The target is a phage tail assembly protein from Nitrobacteraceae: MTNQTTTFTPTEPIAYNDKTYPALTLHKMKAKDLVAADLVTGETRKSFAIIASMAGVPIGVVEDLDIDDFERLSEVAAPLMGKSARAAIKAAKEKTAE

The starting binder is a nanobody, numbered sequentially along its chain: QVQLQESGGGLVQAGGSLRLSCAASGNISGIDFMGWYRQAPGKEREFVAGIDDDGQTLYADSVKGRFTISRDNAKNTVYLQMNSLKPEDTAVYYCAVFRRDSGGPNDYTRYWGQGTQVTVSS

Here is the predicted structure of the unmutated complex.
Amino acid sequence: MTNQTTTFTPTEPIAYNDKTYPALTLHKMKAKDLVAADLVTGETRKSFAIIASMAGVPIGVVEDLDIDDFERLSEVAAPLMGKSARAAIKAAKEKTAE
Amino acid sequence: QVQLQESGGGLVQAGGSLRLSCAASGNISGIDFMGWYRQAPGKEREFVAGIDDDGQTLYADSVKGRFTISRDNAKNTVYLQMNSLKPEDTAVYYCAVFRRDSGGPNDYTRYWGQGTQVTVSS
């Protein structure tokens, strides 16, 4: 199988720190991506940190997405994640929808 | 199961250095990430530094530039060189490894060492 990466295209290119991200390319989650969550505080930020690490971008790129684009990004990322990471993102989304 | 043997902790004056070691043994295939966490009294355990099987490193901001992580893959051993130590670095330091979980792809089990005390006096 050759499904090592998946590309996500936001509705508009993301501008962050004088750089423009027209797309994000995500790799399958590795242990270092999980550890990225340990570098930030807050349940939502931990989820952003994991996805940002899988895409090789600063967390601010993911934080700057509107809610609809983040939902789409989460759906693209889910097959690339382990069970624990998927459950954490699902729980964070449920809290946001309250 | 993974067994972790830590060494190198102790008492040191502020500005001094220590080097921690952690050797992994047992069922070590599938360990993709090795590193260190620390826990000071009354605080939650926090990540300090780590290194993956490709040699990529990750550091908490509080130690960046002062601590250096390295790995000897032949010995399945991780080292933490701690320079310019501050009293705020006083904690029990725990070796941690992430081993791929047989229960599904991209899931990991985290194993902990017994901890080694680092005390930095002013």

Every structure and effect on binding described here comes from computation, not experiment.

Do D54Y and Y108M together make a stronger binder, a weaker one, or no difference? The binder's Asp54, in CDR2, forms a salt bridge with the target's Lys30, while Tyr108, in CDR3, lies against Lys30, Ala31 and Leu34. The prediction is a much weaker binder, with no reliable bound structure. Losing the charge pair or the aromatic ring could be responsible, and the starting design remains the baseline.

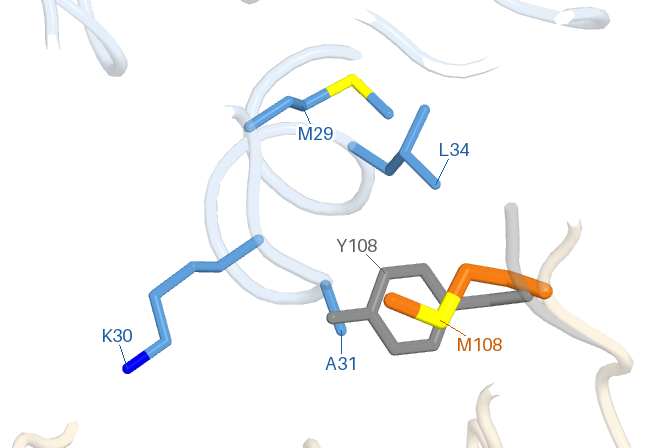
Y108M overlaid on the earlier pose near target Lys30, Ala31 and Leu34, with the old side chain gray, the new one orange and the target blue. Here and below, any dashes link polar atoms that lie close in one sampled model; only those that persist from model to model count as bonds in the text.

Does pairing D107I with Y108G improve binding, or is it a liability? Asp107, beside Tyr108 in CDR3, touches the target's Gly82 and Lys83 and hydrogen-bonds to the backbone of Lys83 and Ser84. The pair is a large predicted liability, leaving the binder's placement uncertain. Isoleucine's side chain cannot hydrogen-bond and glycine has none, so both footholds may be lost.

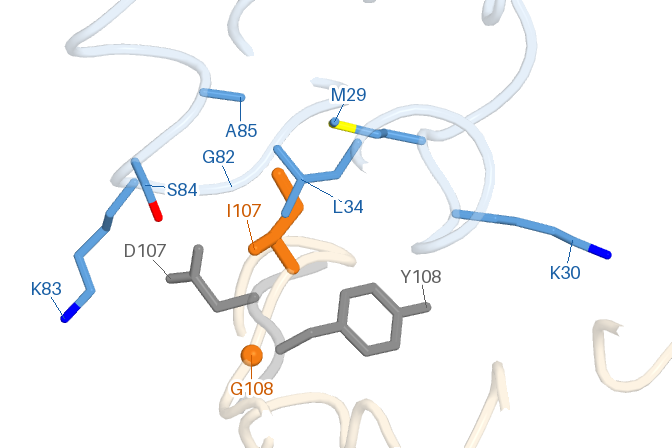
D107I and Y108G near target Lys30, Leu34, Lys83 and Ser84.

What happens to predicted affinity with L58H and R110L? Leu58, in CDR2, rests on the target's Val35 and Leu39, and Arg110, in CDR3, forms a salt bridge with its Asp38. Predicted affinity falls sharply, and no dependable pose emerges. A polar ring on a greasy patch and a missing partner for Asp38 are both plausible causes.

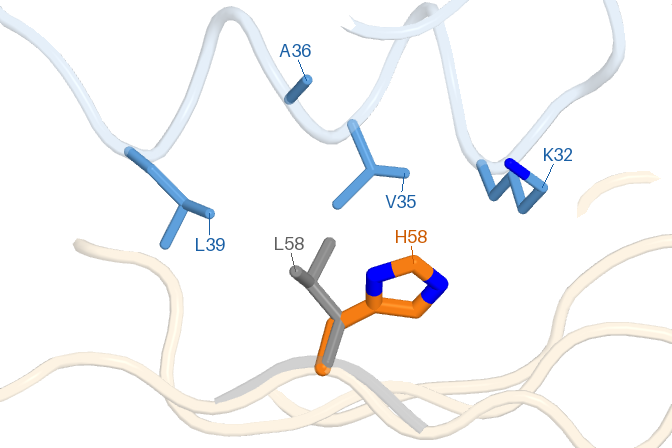
L58H overlaid on the earlier pose near target Val35 and Leu39.

Stronger, weaker or unchanged: where do F98L and Y108L belong? Phe98, in CDR3, covers the target's Ala31 and Val35, on the helix that Tyr108 also touches. The modelled binder is far weaker and has no settled position. Leucine is hydrophobic too, but may be a poor substitute for a broad ring at one or both sites.

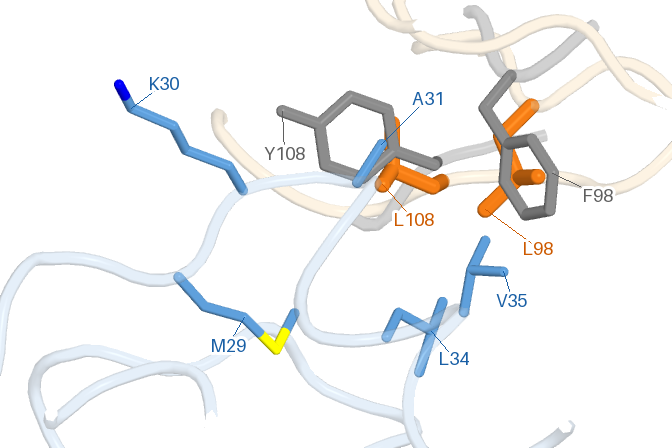
F98L and Y108L near target Ala31, Leu34 and Val35.

Is N106T a help or a liability? Asn106, in CDR3, hydrogen-bonds to the backbone of the target's Leu80. The change is a serious liability in the prediction, which gives no trustworthy complex. Threonine is polar, but its short, branched side chain may fail to reach that backbone.

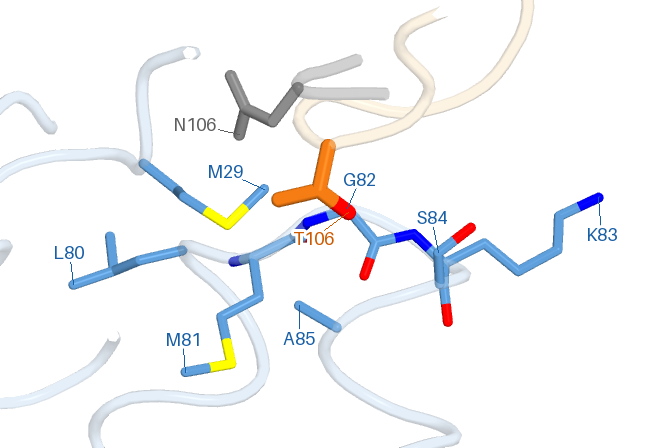
N106T overlaid on the earlier pose near target Leu80, Met81 and Gly82.

How does predicted affinity respond when N106R replaces that same Leu80-bonded asparagine? It rises. Arg106 lies along the target's Met29, Leu80 and Met81 and hydrogen-bonds to the backbone of Pro79 and Leu80. A long stem with a polar tip seems to suit this spot, despite the like charge of the target's Lys28 nearby. N106R joins the baseline.

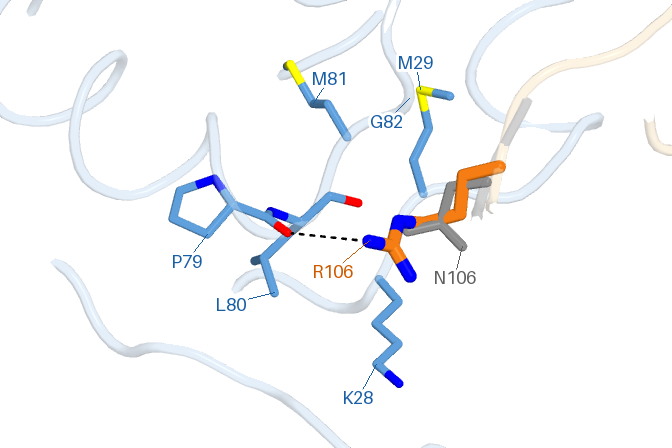
N106R among target Lys28, Met29, Pro79, Leu80 and Met81.

Do F98I and R106N strengthen the binder, weaken it, or leave it alone? They replace the ring over Ala31 and Val35 and the arginine along Met29, Leu80 and Met81. The binder is predicted to be weaker. Ile98 keeps Ala31 but loses Val35, and Asn106 touches only Lys28. The binder's Asp107 and Tyr108 also lose hydrogen bonds to the backbone of Ser84 and Ala31, respectively, suggesting that the smaller side chains loosen CDR3. The baseline stands.

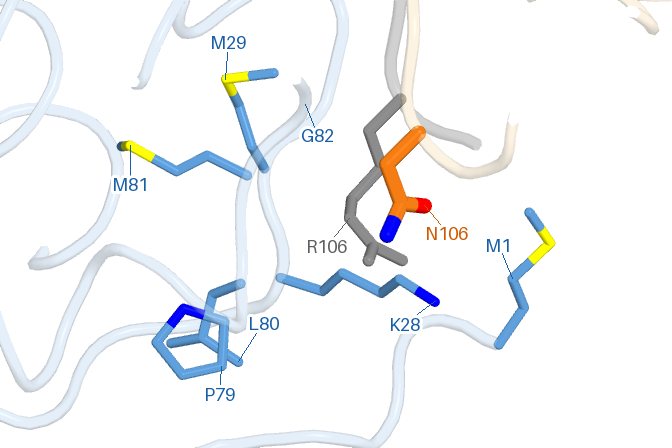
R106N near target Lys28, Met29, Leu80 and Met81.

Do D32E and D107E help binding or hurt it? Asp32, in CDR1, only grazes the target's Ala31, while Asp107 holds the backbone of Lys83 and Ser84. Together they improve predicted binding. Glu107 keeps the old contacts and adds a hydrogen bond to Ser84, and Glu32 brushes Lys30 and Ala31. Extra reach with the same charge may explain the gain, though neither change is tested alone. Both are carried forward.

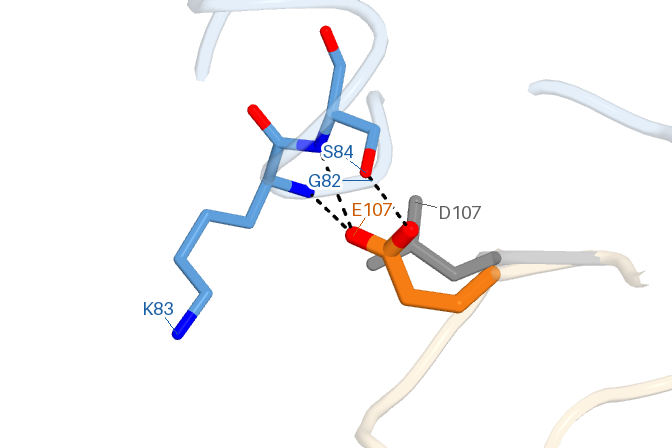
D107E beside target Gly82, Lys83 and Ser84.

Which way does predicted affinity move with F33M and F98W? Phe33, in CDR1, touches the target's Lys32 and Val35, and Phe98 now sits against Leu34 and Val35. Predicted affinity rises. Met33 keeps the same partners, Trp98 covers Ala31 and Val35, and the binder's Glu32 settles against Lys30 and Ala31, hydrogen-bonding to the Ala31 backbone. A flexible chain and a larger ring may fit this helix better as a pair. Both enter the baseline.

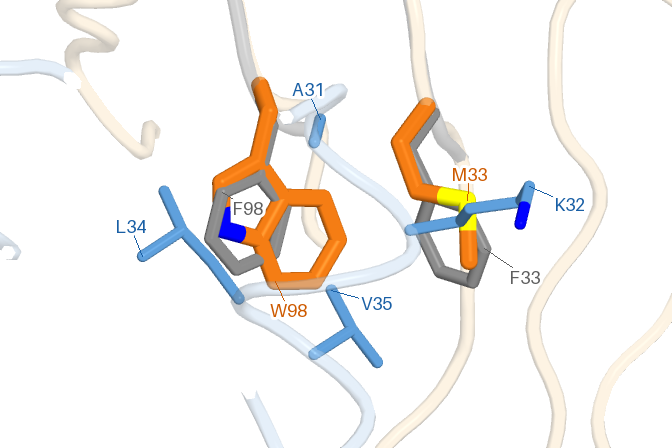
F33M and F98W against target Ala31, Lys32, Leu34 and Val35.

Is the binder stronger, weaker or the same with Y108K? Tyr108 lies against Lys30, Ala31 and Leu34 and hydrogen-bonds to the Ala31 backbone. It is computed to be much weaker, with no convincing pose. Lysine puts a positive charge near the target's Lys30, but designs with methionine, glycine or leucine here also fared badly, albeit alongside other changes. The missing tyrosine ring is the likelier common thread.

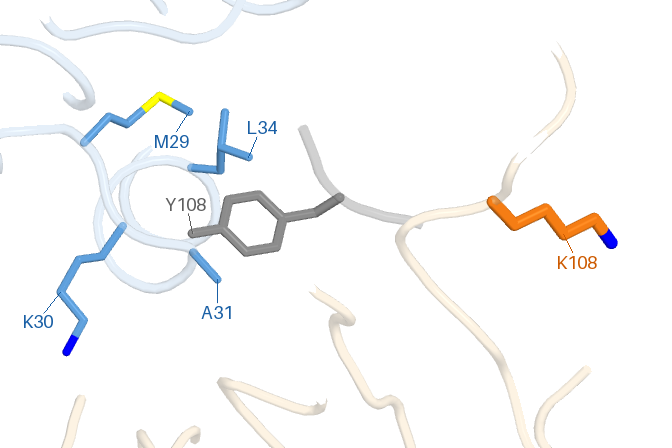
Y108K overlaid on the earlier pose near target Lys30, Ala31 and Leu34.

Are L58I and R106L an improvement or a liability? Leu58 sits on Val35 and Leu39, while Arg106 runs along Lys28, Met29, Leu80 and Met81 and bonds to the Leu80 backbone. They are a major predicted liability, and the binding arrangement becomes unclear. Leucine lacks arginine's reach and polar tip, although isoleucine's different branching could also spoil the fit at 58.

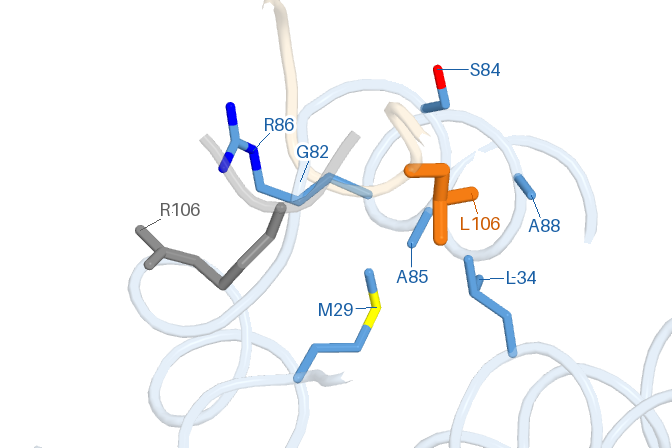
R106L overlaid on the earlier pose near target Met29, Leu34, Gly82 and Ser84.

What does I28T do to predicted affinity? The binder's Ile28, in CDR1, has no consistent contact with the target. Predicted affinity holds about steady. Thr28 makes no lasting contact either, which probably explains the indifference, and the baseline keeps isoleucine.

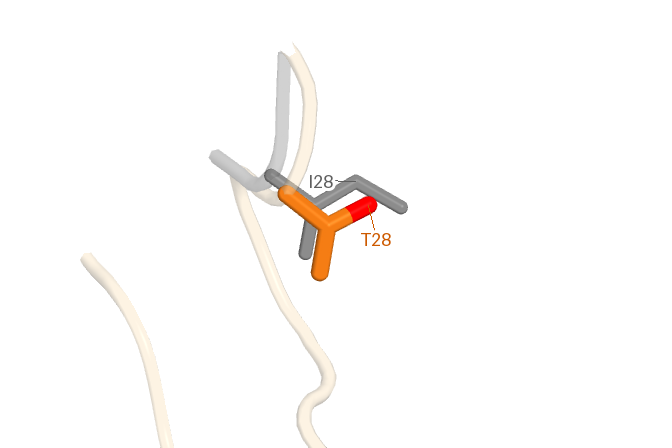
I28T, with no target residue close enough to be drawn.

Does R106N alone give a stronger binder, a weaker one, or no change? It replaces the arginine spanning Lys28, Met29, Leu80 and Met81. The modelled binder is weaker. Asn106 hydrogen-bonds to the Met29 backbone but gives up that broad contact, which supports a role for arginine's length. Arg106 stays.

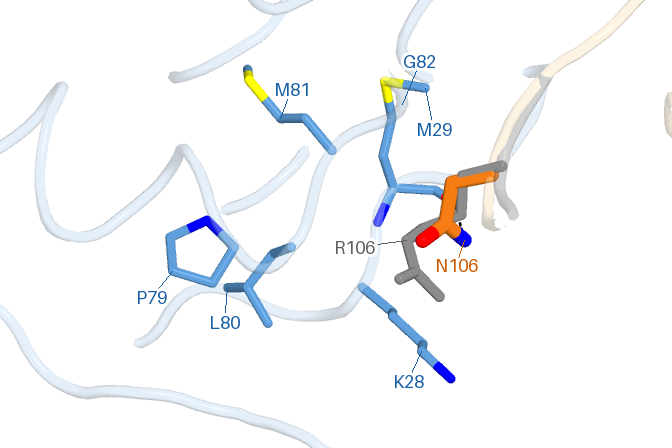
R106N near target Met29, Pro79, Leu80 and Met81.

Do E32D and R106K benefit binding or set it back? Glu32 touches Lys30 and bonds to the Ala31 backbone, and Arg106 bonds to the Leu80 backbone. They set predicted binding back, so neither is kept. Asp32 retains its hydrogen bond and even gains a salt bridge with Lys30. Lys106 touches Lys28, Leu80 and Met81 but loses Met29 and shifts its hydrogen bond to the Pro79 backbone, while Tyr108 loses its bond to Ala31. Lysine may be an incomplete stand-in for arginine, but the effects cannot be separated.

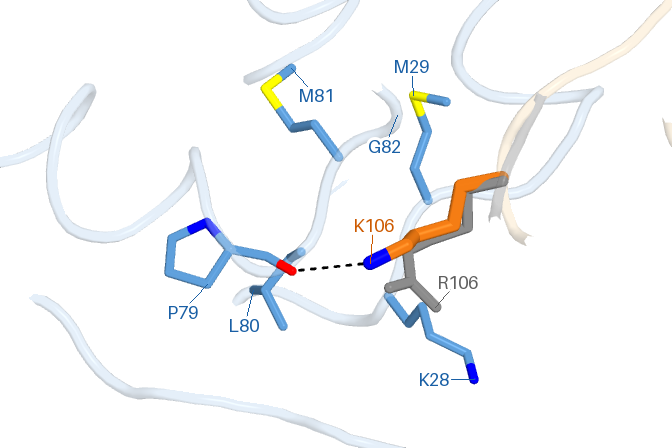
R106K near target Lys28, Pro79, Leu80 and Met81.

Where does predicted affinity go with M33A and Y59M? Met33 leans on the target's Lys32 and Val35, while Tyr59, in CDR2, just skims Leu39. It falls steeply, with no well-defined complex. Alanine may leave a gap over Val35, or Tyr59 may support the binder's own structure.

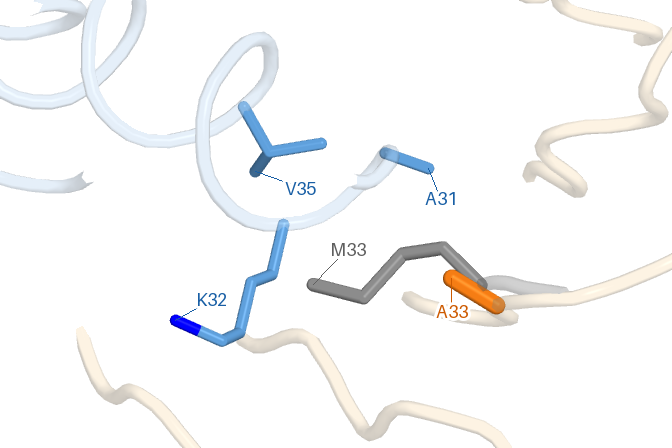
M33A overlaid on the earlier pose near target Ala31, Lys32 and Val35.

Stronger, weaker or no different: how do L58F and W98F fare? Leu58 covers Val35 and Leu39, and Trp98 covers Ala31 and Val35. The prediction is far weaker binding. Phe98 touches Ala31, Leu34 and Val35, but Phe58 leaves leucine's patch for the target's Lys32. Tyr108 picks up Met29, while Glu32 stops resting on Lys30 and Ala31, and the binder's Asp52 loses a salt bridge to Lys30. Since earlier baselines tolerated Phe98, bulk at 58 is the likelier, though unproven, cause. Both changes are dropped.

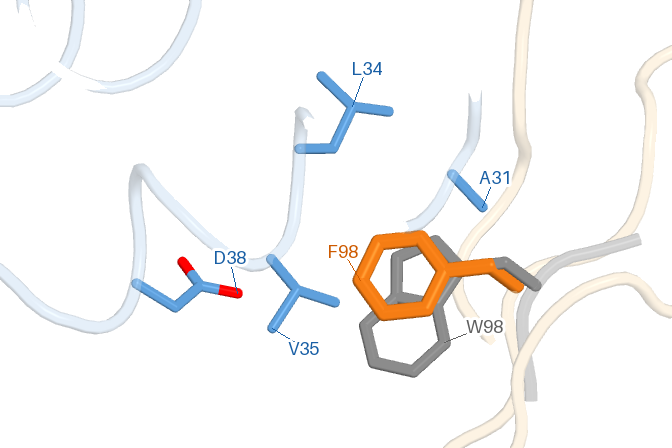
W98F near target Ala31, Leu34, Val35 and Asp38.

Do E32V and E107Y improve binding, or are they a liability? Glu32 sits by Lys30 and Ala31, and Glu107 hydrogen-bonds to Lys83 and Ser84. They are a large predicted liability, and the binder cannot be placed reliably. Each removes an acid from beside a target lysine, and tyrosine may also be a poor match for the backbone bonds at 107. The baseline is unchanged.

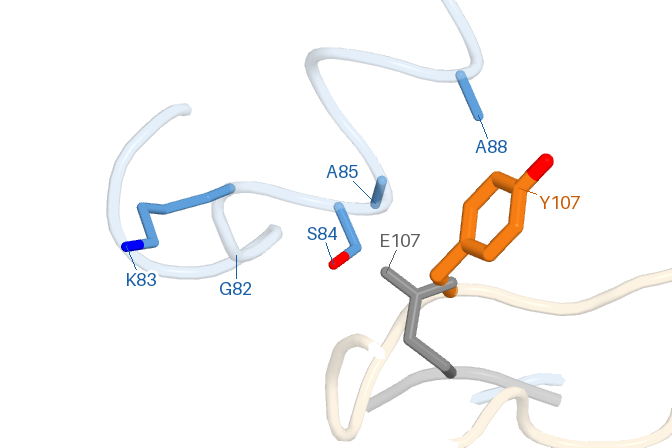
E107Y near target Gly82, Lys83 and Ser84.

The best design carries D32E, F33M, F98W, N106R and D107E. It is predicted to bind far better than the start, with a confidently modelled interface: QVQLQESGGGLVQAGGSLRLSCAASGNISGIEMMGWYRQAPGKEREFVAGIDDDGQTLYADSVKGRFTISRDNAKNTVYLQMNSLKPEDTAVYYCAVWRRDSGGPREYTRYWGQGTQVTVSS

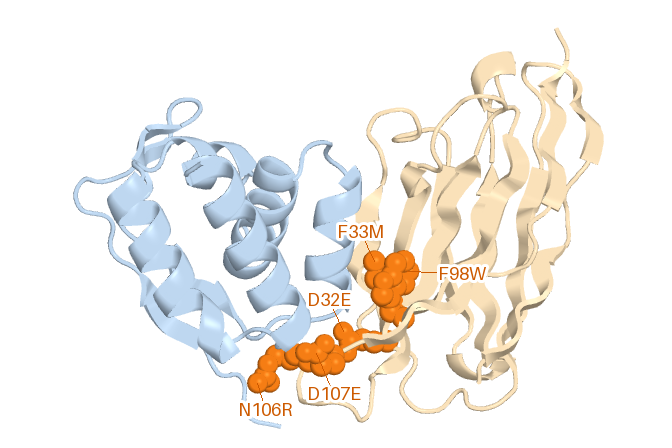
The final complex, with the target pale blue, the binder pale orange and side chains that differ from the start as orange spheres.

The predictions favor hydrophobic cover for the target's Ala31, Leu34, Val35 and Leu39, supplied by the binder's Met33, Phe47, Leu58, Trp98 and Tyr108. Around this patch, they favor matching charges and hydrogen bonds. The binder's Asp52, Asp53 and Asp54 pair with Lys30, with Glu32 close by, while Arg110 and the framework's Tyr37 engage Asp38. Along the target's stretch from Leu80 to Ser84, they favor arginine at binder position 106, for its length and backbone hydrogen bonding, and an acid at 107, glutamate in the best design.

The clearest changes to avoid, because they are tested alone, are threonine or a return to asparagine at 106 and lysine at 108. With less certainty, since the evidence comes from paired changes, the predictions also disfavor replacing Leu58, shrinking 33 to alanine, losing the rings at 98 or 108, and removing the charges at 32, 54, 107 or 110.